# A minibinder against the helical surface of YciE

The target was the protein YciE, and the binder was a 66-residue miniprotein that met it at a site built from helices. All structures and binding effects described here were predicted by computation, and none was measured.

Target sequence: MADTSATREIFVTGLKNAHAMENQALSIMKPQVSRIENYPEVARRLEEHIRETEGQMTRLEELLQQLDESHSSMKDMALSFTGSMAAMGHTIAGDEIVKNSFANFAFENYEIAAYKSLLTVAELGGFPSATSALQANLQEEQNMAKWIDDNLRTVTTRFVELREAGESAKV

Starting binder sequence: NNSSSSKSKPQQYLEAQILAFLLPKAKKNGDPKAIEKIVKRLEKLRDNTDDVSLKAFALFEILFAQ

In silico complex, binder last:
Amino acid sequence: MADTSATREIFVTGLKNAHAMENQALSIMKPQVSRIENYPEVARRLEEHIRETEGQMTRLEELLQQLDESHSSMKDMALSFTGSMAAMGHTIAGDEIVKNSFANFAFENYEIAAYKSLLTVAELGGFPSATSALQANLQEEQNMAKWIDDNLRTVTTRFVELREAGESAKV
Amino acid sequence: NNSSSSKSKPQQYLEAQILAFLLPKAKKNGDPKAIEKIVKRLEKLRDNTDDVSLKAFALFEILFAQ
Repeated sequence: MADTSATREIFVTGLKNAHAMENQALSIMKPQVSRIENYPEVARRLEEHIRETEGQMTRLEELLQQLDESHSSMKDMALSFTGSMAAMGHTIAGDEIVKNSFANFAFENYEIAAYKSLLTVAELGGFPSATSALQANLQEEQNMAKWIDDNLRTVTTRFVELREAGESAKV
Repeated sequence: NNSSSSKSKPQQYLEAQILAFLLPKAKKNGDPKAIEKIVKRLEKLRDNTDDVSLKAFALFEILFAQ
């Protein structure tokens, strides 16, 4: 993996893809936070993770600046995510909190793999100065995925309890 | 030989990055045979990896290919 021209192009494209991915993550999480009424622990963690995601985007922008890359091509990649991810959010409107937890968990795992692949290219392709920022982003995604997984029983149990009590359970 | 344990984790992540690099180029070029080839590789990665994050990655990239 010593061809710096091809490896640089793969790495730069990967950073731009990750930035678009994080912008899509914000568009997925923000509407969920605005709808949550009966799951305050989920709302608080999502709000925290939105702030983490904004910080992740800043780190990616700084890396791209260090590589003399503009933001102009990132818009094209953000558009490629928008339709599929928006449709996912709308499709699970019926049992929103539980299905949204599934969707959030799946997307966090996508993000984990994206950052692990970027770290692999950074290490093999001669971009070691990027490793610290990418590892910070990866750790935050791993923490969020773990939190969602650990919290699934609690969310599901509360959903059933609210339904059995005749209360609003979806949000 | 296509043994089920043939690729290391770094090799799997490098392949994932290469496929994610190639897929939007194939879509922009309107090359359905290239898209099909990339999707088949993503399906193989999805099915053969024991890493849940790589499974999710492959699934999303297959979705984006549509």

The target site included a patch around E9, I10 and T13, a largely hydrophobic stretch from M77 to M88, and a helical face from A106 to L124. From the binder's helix 1, Y13 and Q17 lay near target S117, while F21 and K25 reached the E9 patch. From its helix 3, S53, A56, F57, F60 and E61 gathered around target N109 and Y110, and F64 extended to target F81 and M85.

Each mutant was made from, and compared with, the best design up to that point, called the parent sequence. Mutations always refer to the binder.

## Helix 1 near target T13

F21H left the modelled interface about the same and was not kept. Histidine covered target E9, I10 and T13 as phenylalanine had, and added a hydrogen bond to T13. A flat ring of either kind seemed to suit this partly polar patch.

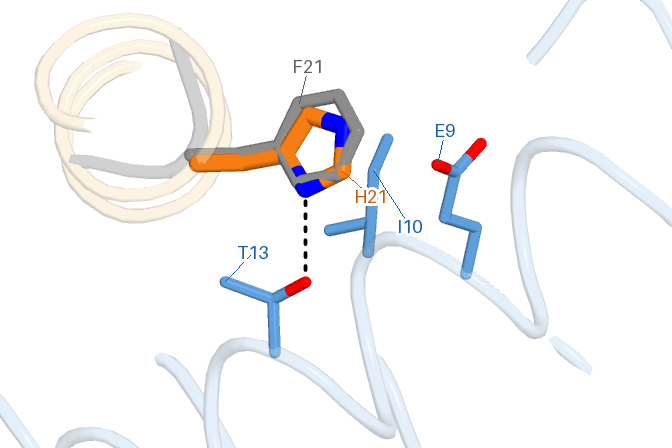
F21H beside target E9, I10 and T13, with the old side chain in gray, the new one in orange and target residues in blue. The close-ups each come from a single predicted structure, whose polar contacts are dashed; a bond that most other predictions lack is treated as absent in the text.

With P24W, the modelled interface improved greatly, and this mutant became the parent sequence. Proline had made no lasting contact, whereas tryptophan reached target T13 and M77. Its broad ring probably buried surface that had gone unused, and removing a proline may also have steadied helix 1.

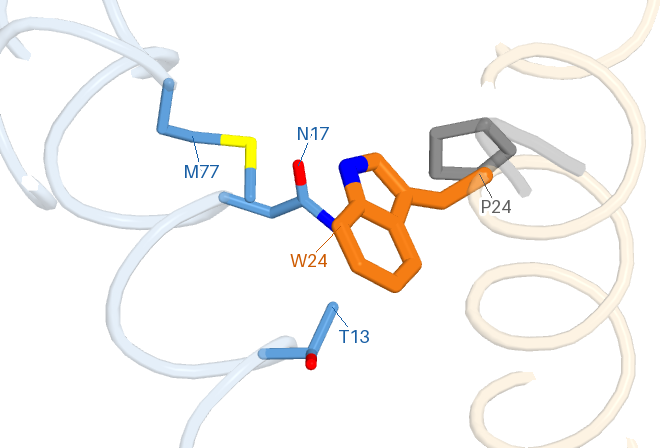
P24W with target T13, N17 and M77.

## The binder's loop and helix 2

S5K/K33A/K44E made no appreciable difference to the modelled interface and was set aside. Position 5 lay in a loop and the other two in helix 2. None engaged the target before or after, which probably explains why the altered charges mattered so little.

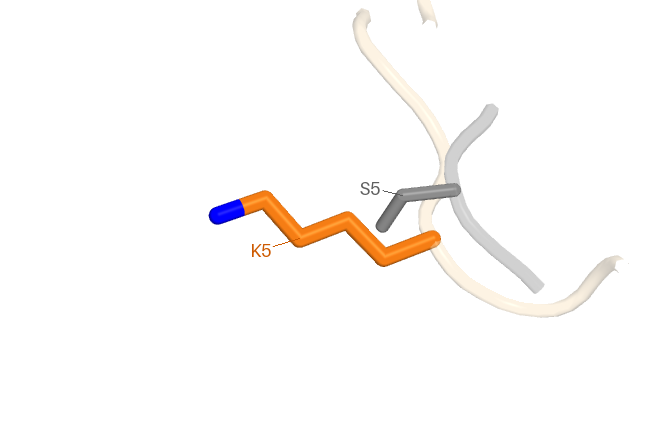
S5K, with no target residue close enough to be drawn.

## Helix 3 around target Y110

The modelled interface deteriorated sharply with A56D/F60V/F64Y. In the parent sequence, A56 sat against target N109 and Y110, while F60 and F64 together covered a hydrophobic surface that included target F81, M85, M88 and F107. The mutant could not be placed reliably on the target. An added charge, a smaller side chain and a new hydroxyl could each have disturbed this packing, but their effects could not be separated.

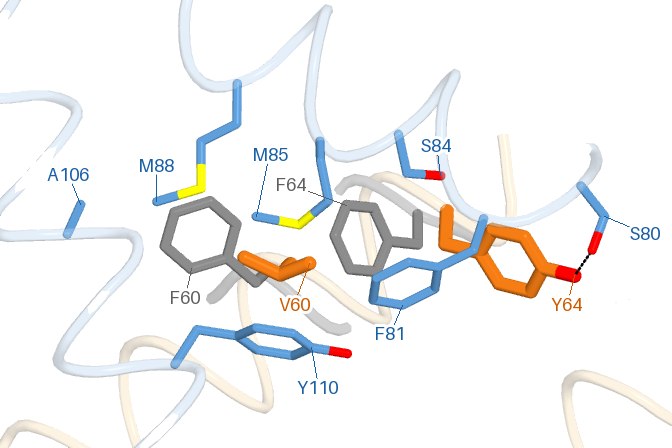
F60V and F64Y among target S80, F81, S84, M85, M88, A106 and Y110.

F60M alone caused the modelled interface to deteriorate. Methionine touched the same target residues, M88, A106, F107 and Y110, so no lost partner explained the result. A rigid ring may have fitted beside the target's aromatic side chains better than a flexible chain did.

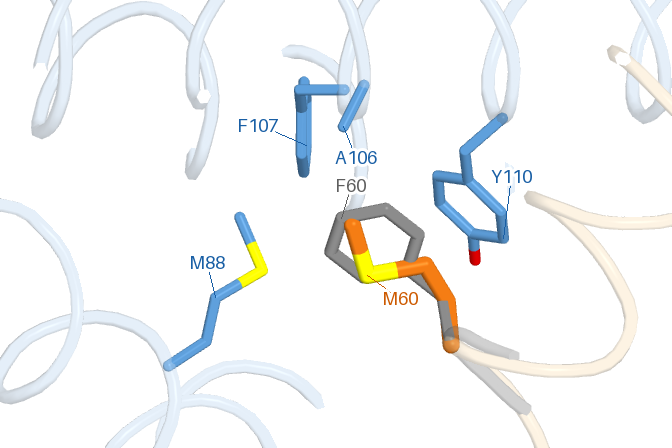
F60M with target M88, A106, F107 and Y110.

## The two ends of helix 1

After P10H, the modelled interface was essentially unchanged, so the parent sequence stayed. Proline had only grazed target T120, while histidine rested against both T120 and L124. Extra contact at this edge of the site brought no evident gain.

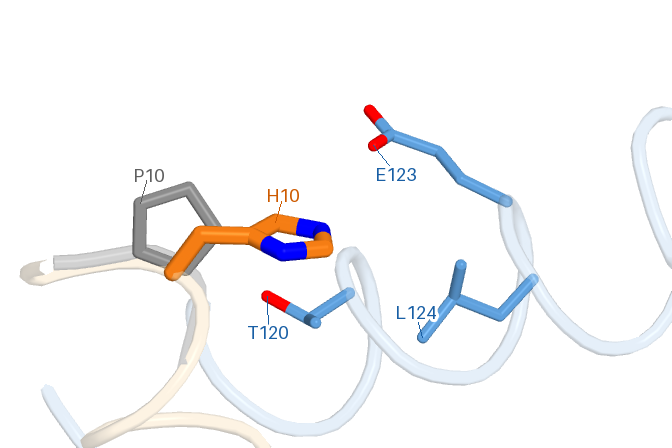
P10H near target T120, E123 and L124.

F21K made the modelled interface deteriorate severely. Phenylalanine had covered target E9, I10 and T13, but with lysine no dependable bound arrangement emerged. Although lysine might have been expected to pair with E9, the comparison with histidine suggested that this position needed a flat packing surface more than a positive charge.

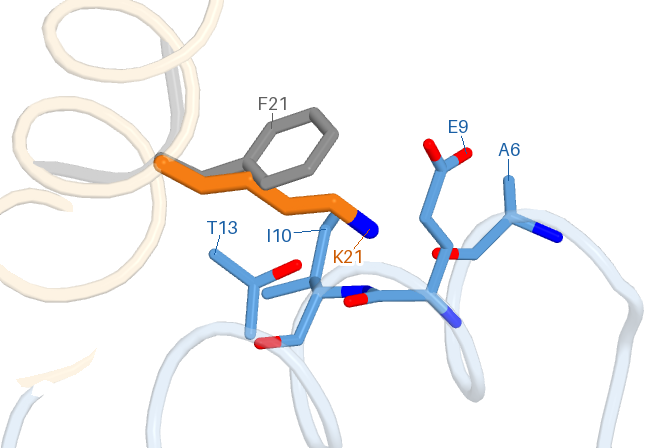
F21K laid onto the earlier design's pose, with target A6, E9, I10 and T13.

## The surface around target A113

Under F57N, the modelled interface deteriorated markedly. Phenylalanine on helix 3 had lain across target Y110, A113 and A114, and asparagine no longer reached A114. Binder Q17 also lost its hydrogen bond to target S117, while binder Y13 gained one involving the backbone. Alanines leave room for a large hydrophobic partner, and a short polar amide probably filled that space poorly.

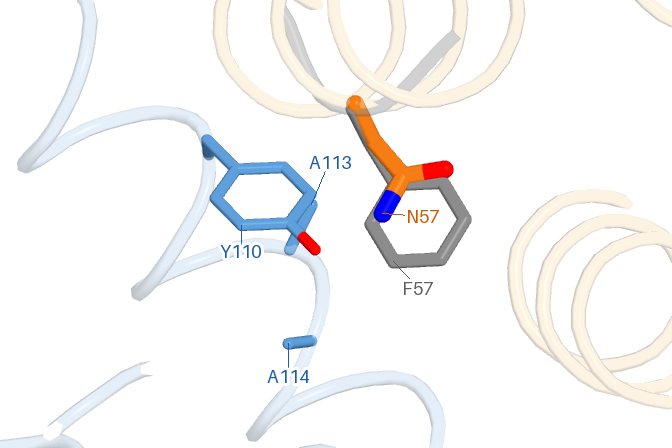
F57N facing target Y110, A113 and A114.

Y13Q also brought a large deterioration of the modelled interface. Glutamine stayed against target K116 and S117 and gained a hydrogen bond to T120 and a backbone one with S117, but gave up tyrosine's contact with A113. Binder Q17 picked up target L118 while losing its bond to S117. The new polar contacts apparently did not repay these losses.

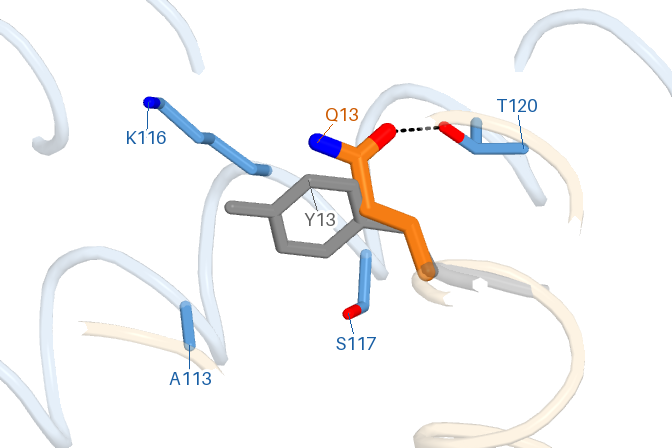
Y13Q with target A113, K116, S117 and T120.

## The end of helix 3 and the flanks of the site

F64L improved the modelled interface and was carried into the parent sequence. Phenylalanine had touched target F81, S84, M85, M88 and Y110, whereas leucine kept only F81 and M85, and binder F60 lost contact with M88. The contacts alone did not explain the gain. Leucine may have offered an easier fit while remaining hydrophobic.

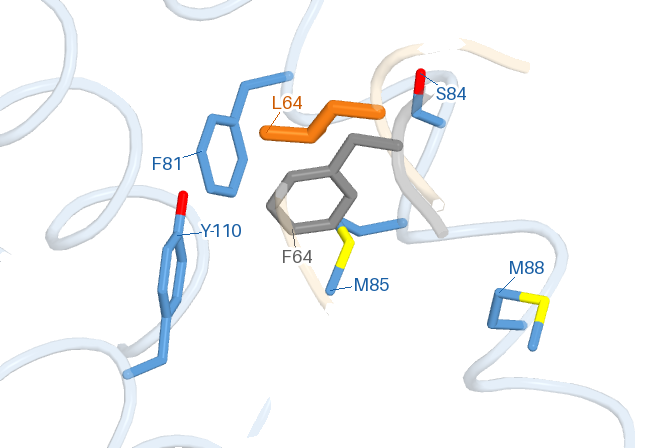
F64L among target F81, S84, M85, M88 and Y110.

With Y13S/E61S/L63I, the modelled interface deteriorated badly, and the binder's position became uncertain. In the parent sequence, Y13 had covered target A113, K116 and S117, E61 had hydrogen-bonded to target Y110, and L63 had rested on target M88. Losing the tyrosine ring was a plausible cause given Y13Q, though the other mutations may have contributed.

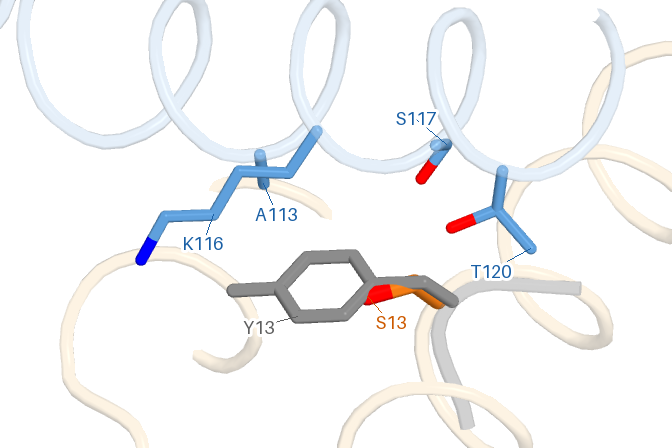
Y13S beside target A113, K116, S117 and T120.

L14T/E61W/L64S led to a steep deterioration of the modelled interface. Position 14 remained at the fringe, near target T120 and L124. W61 traded the hydrogen bond to target Y110 for contact with target N17, and S64 traded packing against target F81 and M85 for a backbone hydrogen bond with S84. Binder L63 also left target M88. Lost hydrophobic cover and the missing Y110 bond were both possible causes.

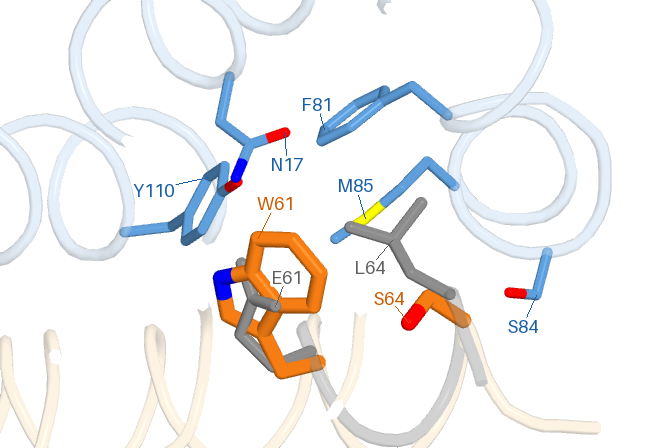
L64S and E61W with target N17, F81, S84, M85 and Y110.

The modelled interface held about level with L59Q, which was not adopted. Neither side chain at this helix 3 position engaged the target steadily. Elsewhere, binder Y13 reached target T120 and binder K27 formed a hydrogen bond to target S84, while binder S53 stopped packing against target N109, with little net effect.

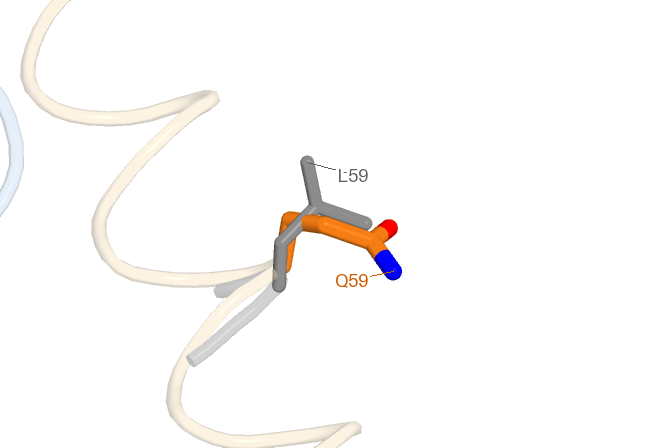
L59Q, with no target residue near enough to appear.

For F21E/F60L/E61D, the modelled interface deteriorated heavily, leaving no trustworthy placement of the binder. The mutations removed the rings facing target I10 and F107 and shortened the acid that had bonded to target Y110. Glutamate at position 21 may also have been repelled by target E9. No single mutation could be blamed.

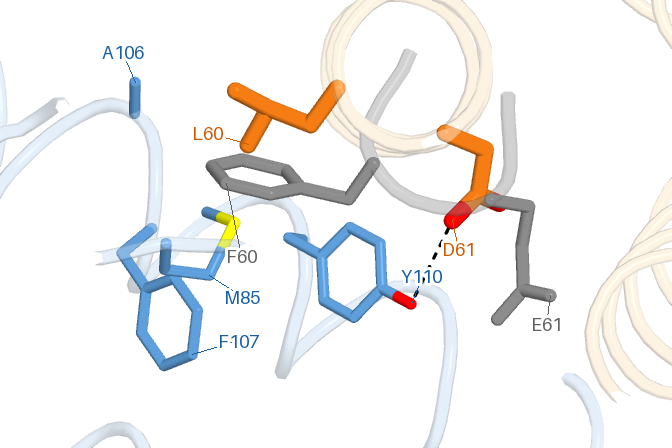
F60L and E61D near target M85, A106, F107 and Y110.

## Positions in the loop and helix 2

K7M/S8T/P32K improved the modelled interface and became the new parent sequence. Loop positions 7 and 8 and helix 2 position 32 had no persistent target contact in either version, so contacts offered no explanation. An indirect effect on the binder's fold was possible, but none of the three mutations was tested alone.

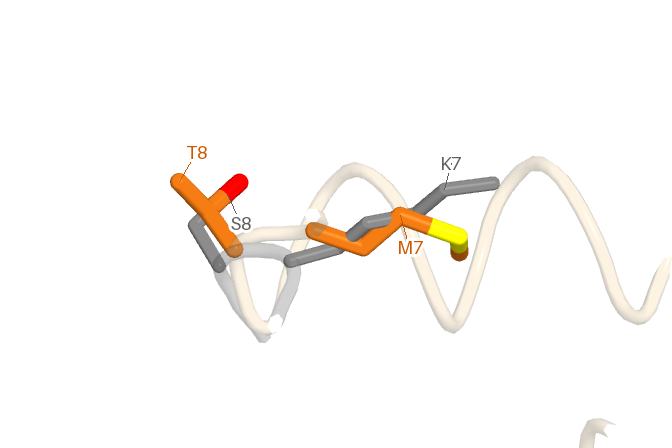
K7M and S8T, with no target residue within drawing distance.

K33A on its own left the modelled interface much as it was and was not retained. Both lysine and alanine stayed clear of the target, in keeping with the earlier triple mutant that included this mutation.

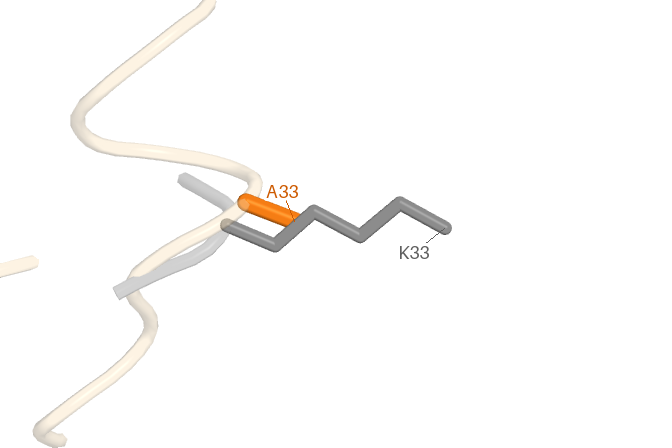
K33A, with no target residue close enough to be shown.

## Helices 1 and 3 near target E9 and N109

I18L/F21Y/A56R produced a pronounced deterioration of the modelled interface. Position 18 still only brushed target I10, Y21 kept the phenylalanine's partners and added a hydrogen bond to target E9, and binder L14 settled against target L124. R56 touched target A106 and N109 but lost alanine's contact with Y110. Crowding by arginine was a reasonable suspicion, though it was not isolated.

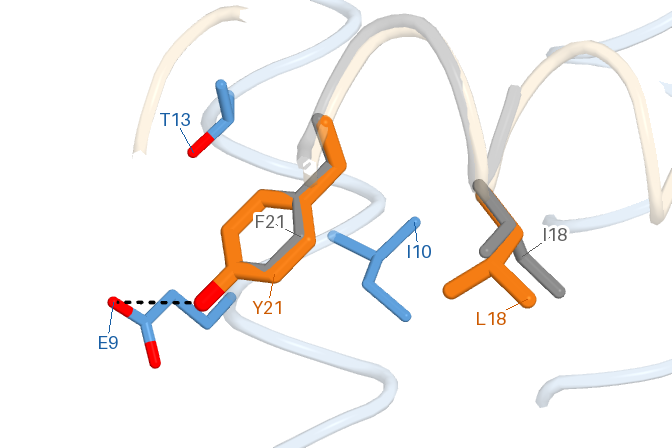
F21Y and I18L with target E9, I10 and T13.

## The assembled interface

The best design overall carried K7M/S8T/P24W/P32K/F64L. Its modelled interface was greatly improved over the starting one and was predicted with confidence.

Final binder sequence: NNSSSSMTKPQQYLEAQILAFLLWKAKKNGDKKAIEKIVKRLEKLRDNTDDVSLKAFALFEILLAQ

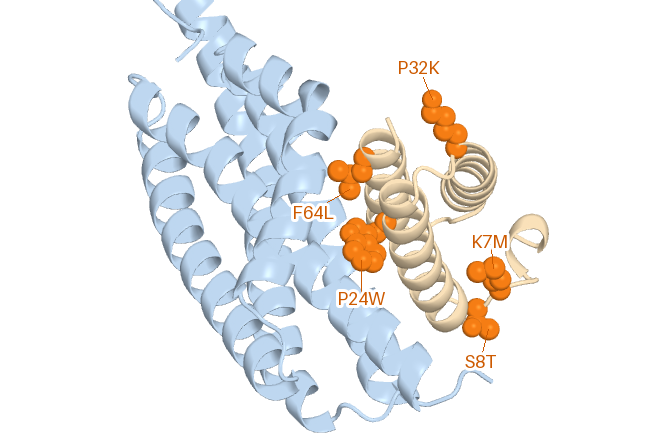
The whole final complex, with the target in pale blue, the binder in pale orange and side chains that differ from the start as orange spheres.

The predictions favored a binder that covered this target with large rings. On helix 1, these were Y13 over target A113 to T120, phenylalanine or histidine at position 21 over target E9, I10 and T13, and W24 against target T13 and M77. On helix 3, they were F57 over target Y110, A113 and A114, and F60 against target M85, M88, A106, F107 and Y110. At position 64, facing target F81 and M85, leucine was preferred to phenylalanine.

Binder Q17, S53 and E61 supplied hydrogen bonds to target S117, N109 and Y110, respectively, and the small A56 sat close against target N109 and Y110. These seemed worth preserving, although none was mutated alone.

The predictions argued against polar side chains without rings at positions 13 and 57, lysine at 21 and methionine at 60. Charged residues at 56 and serine at 64 were also suspect, but only on evidence from combined mutations. Above all, they disfavored giving up well-fitted hydrophobic packing in exchange for new hydrogen bonds.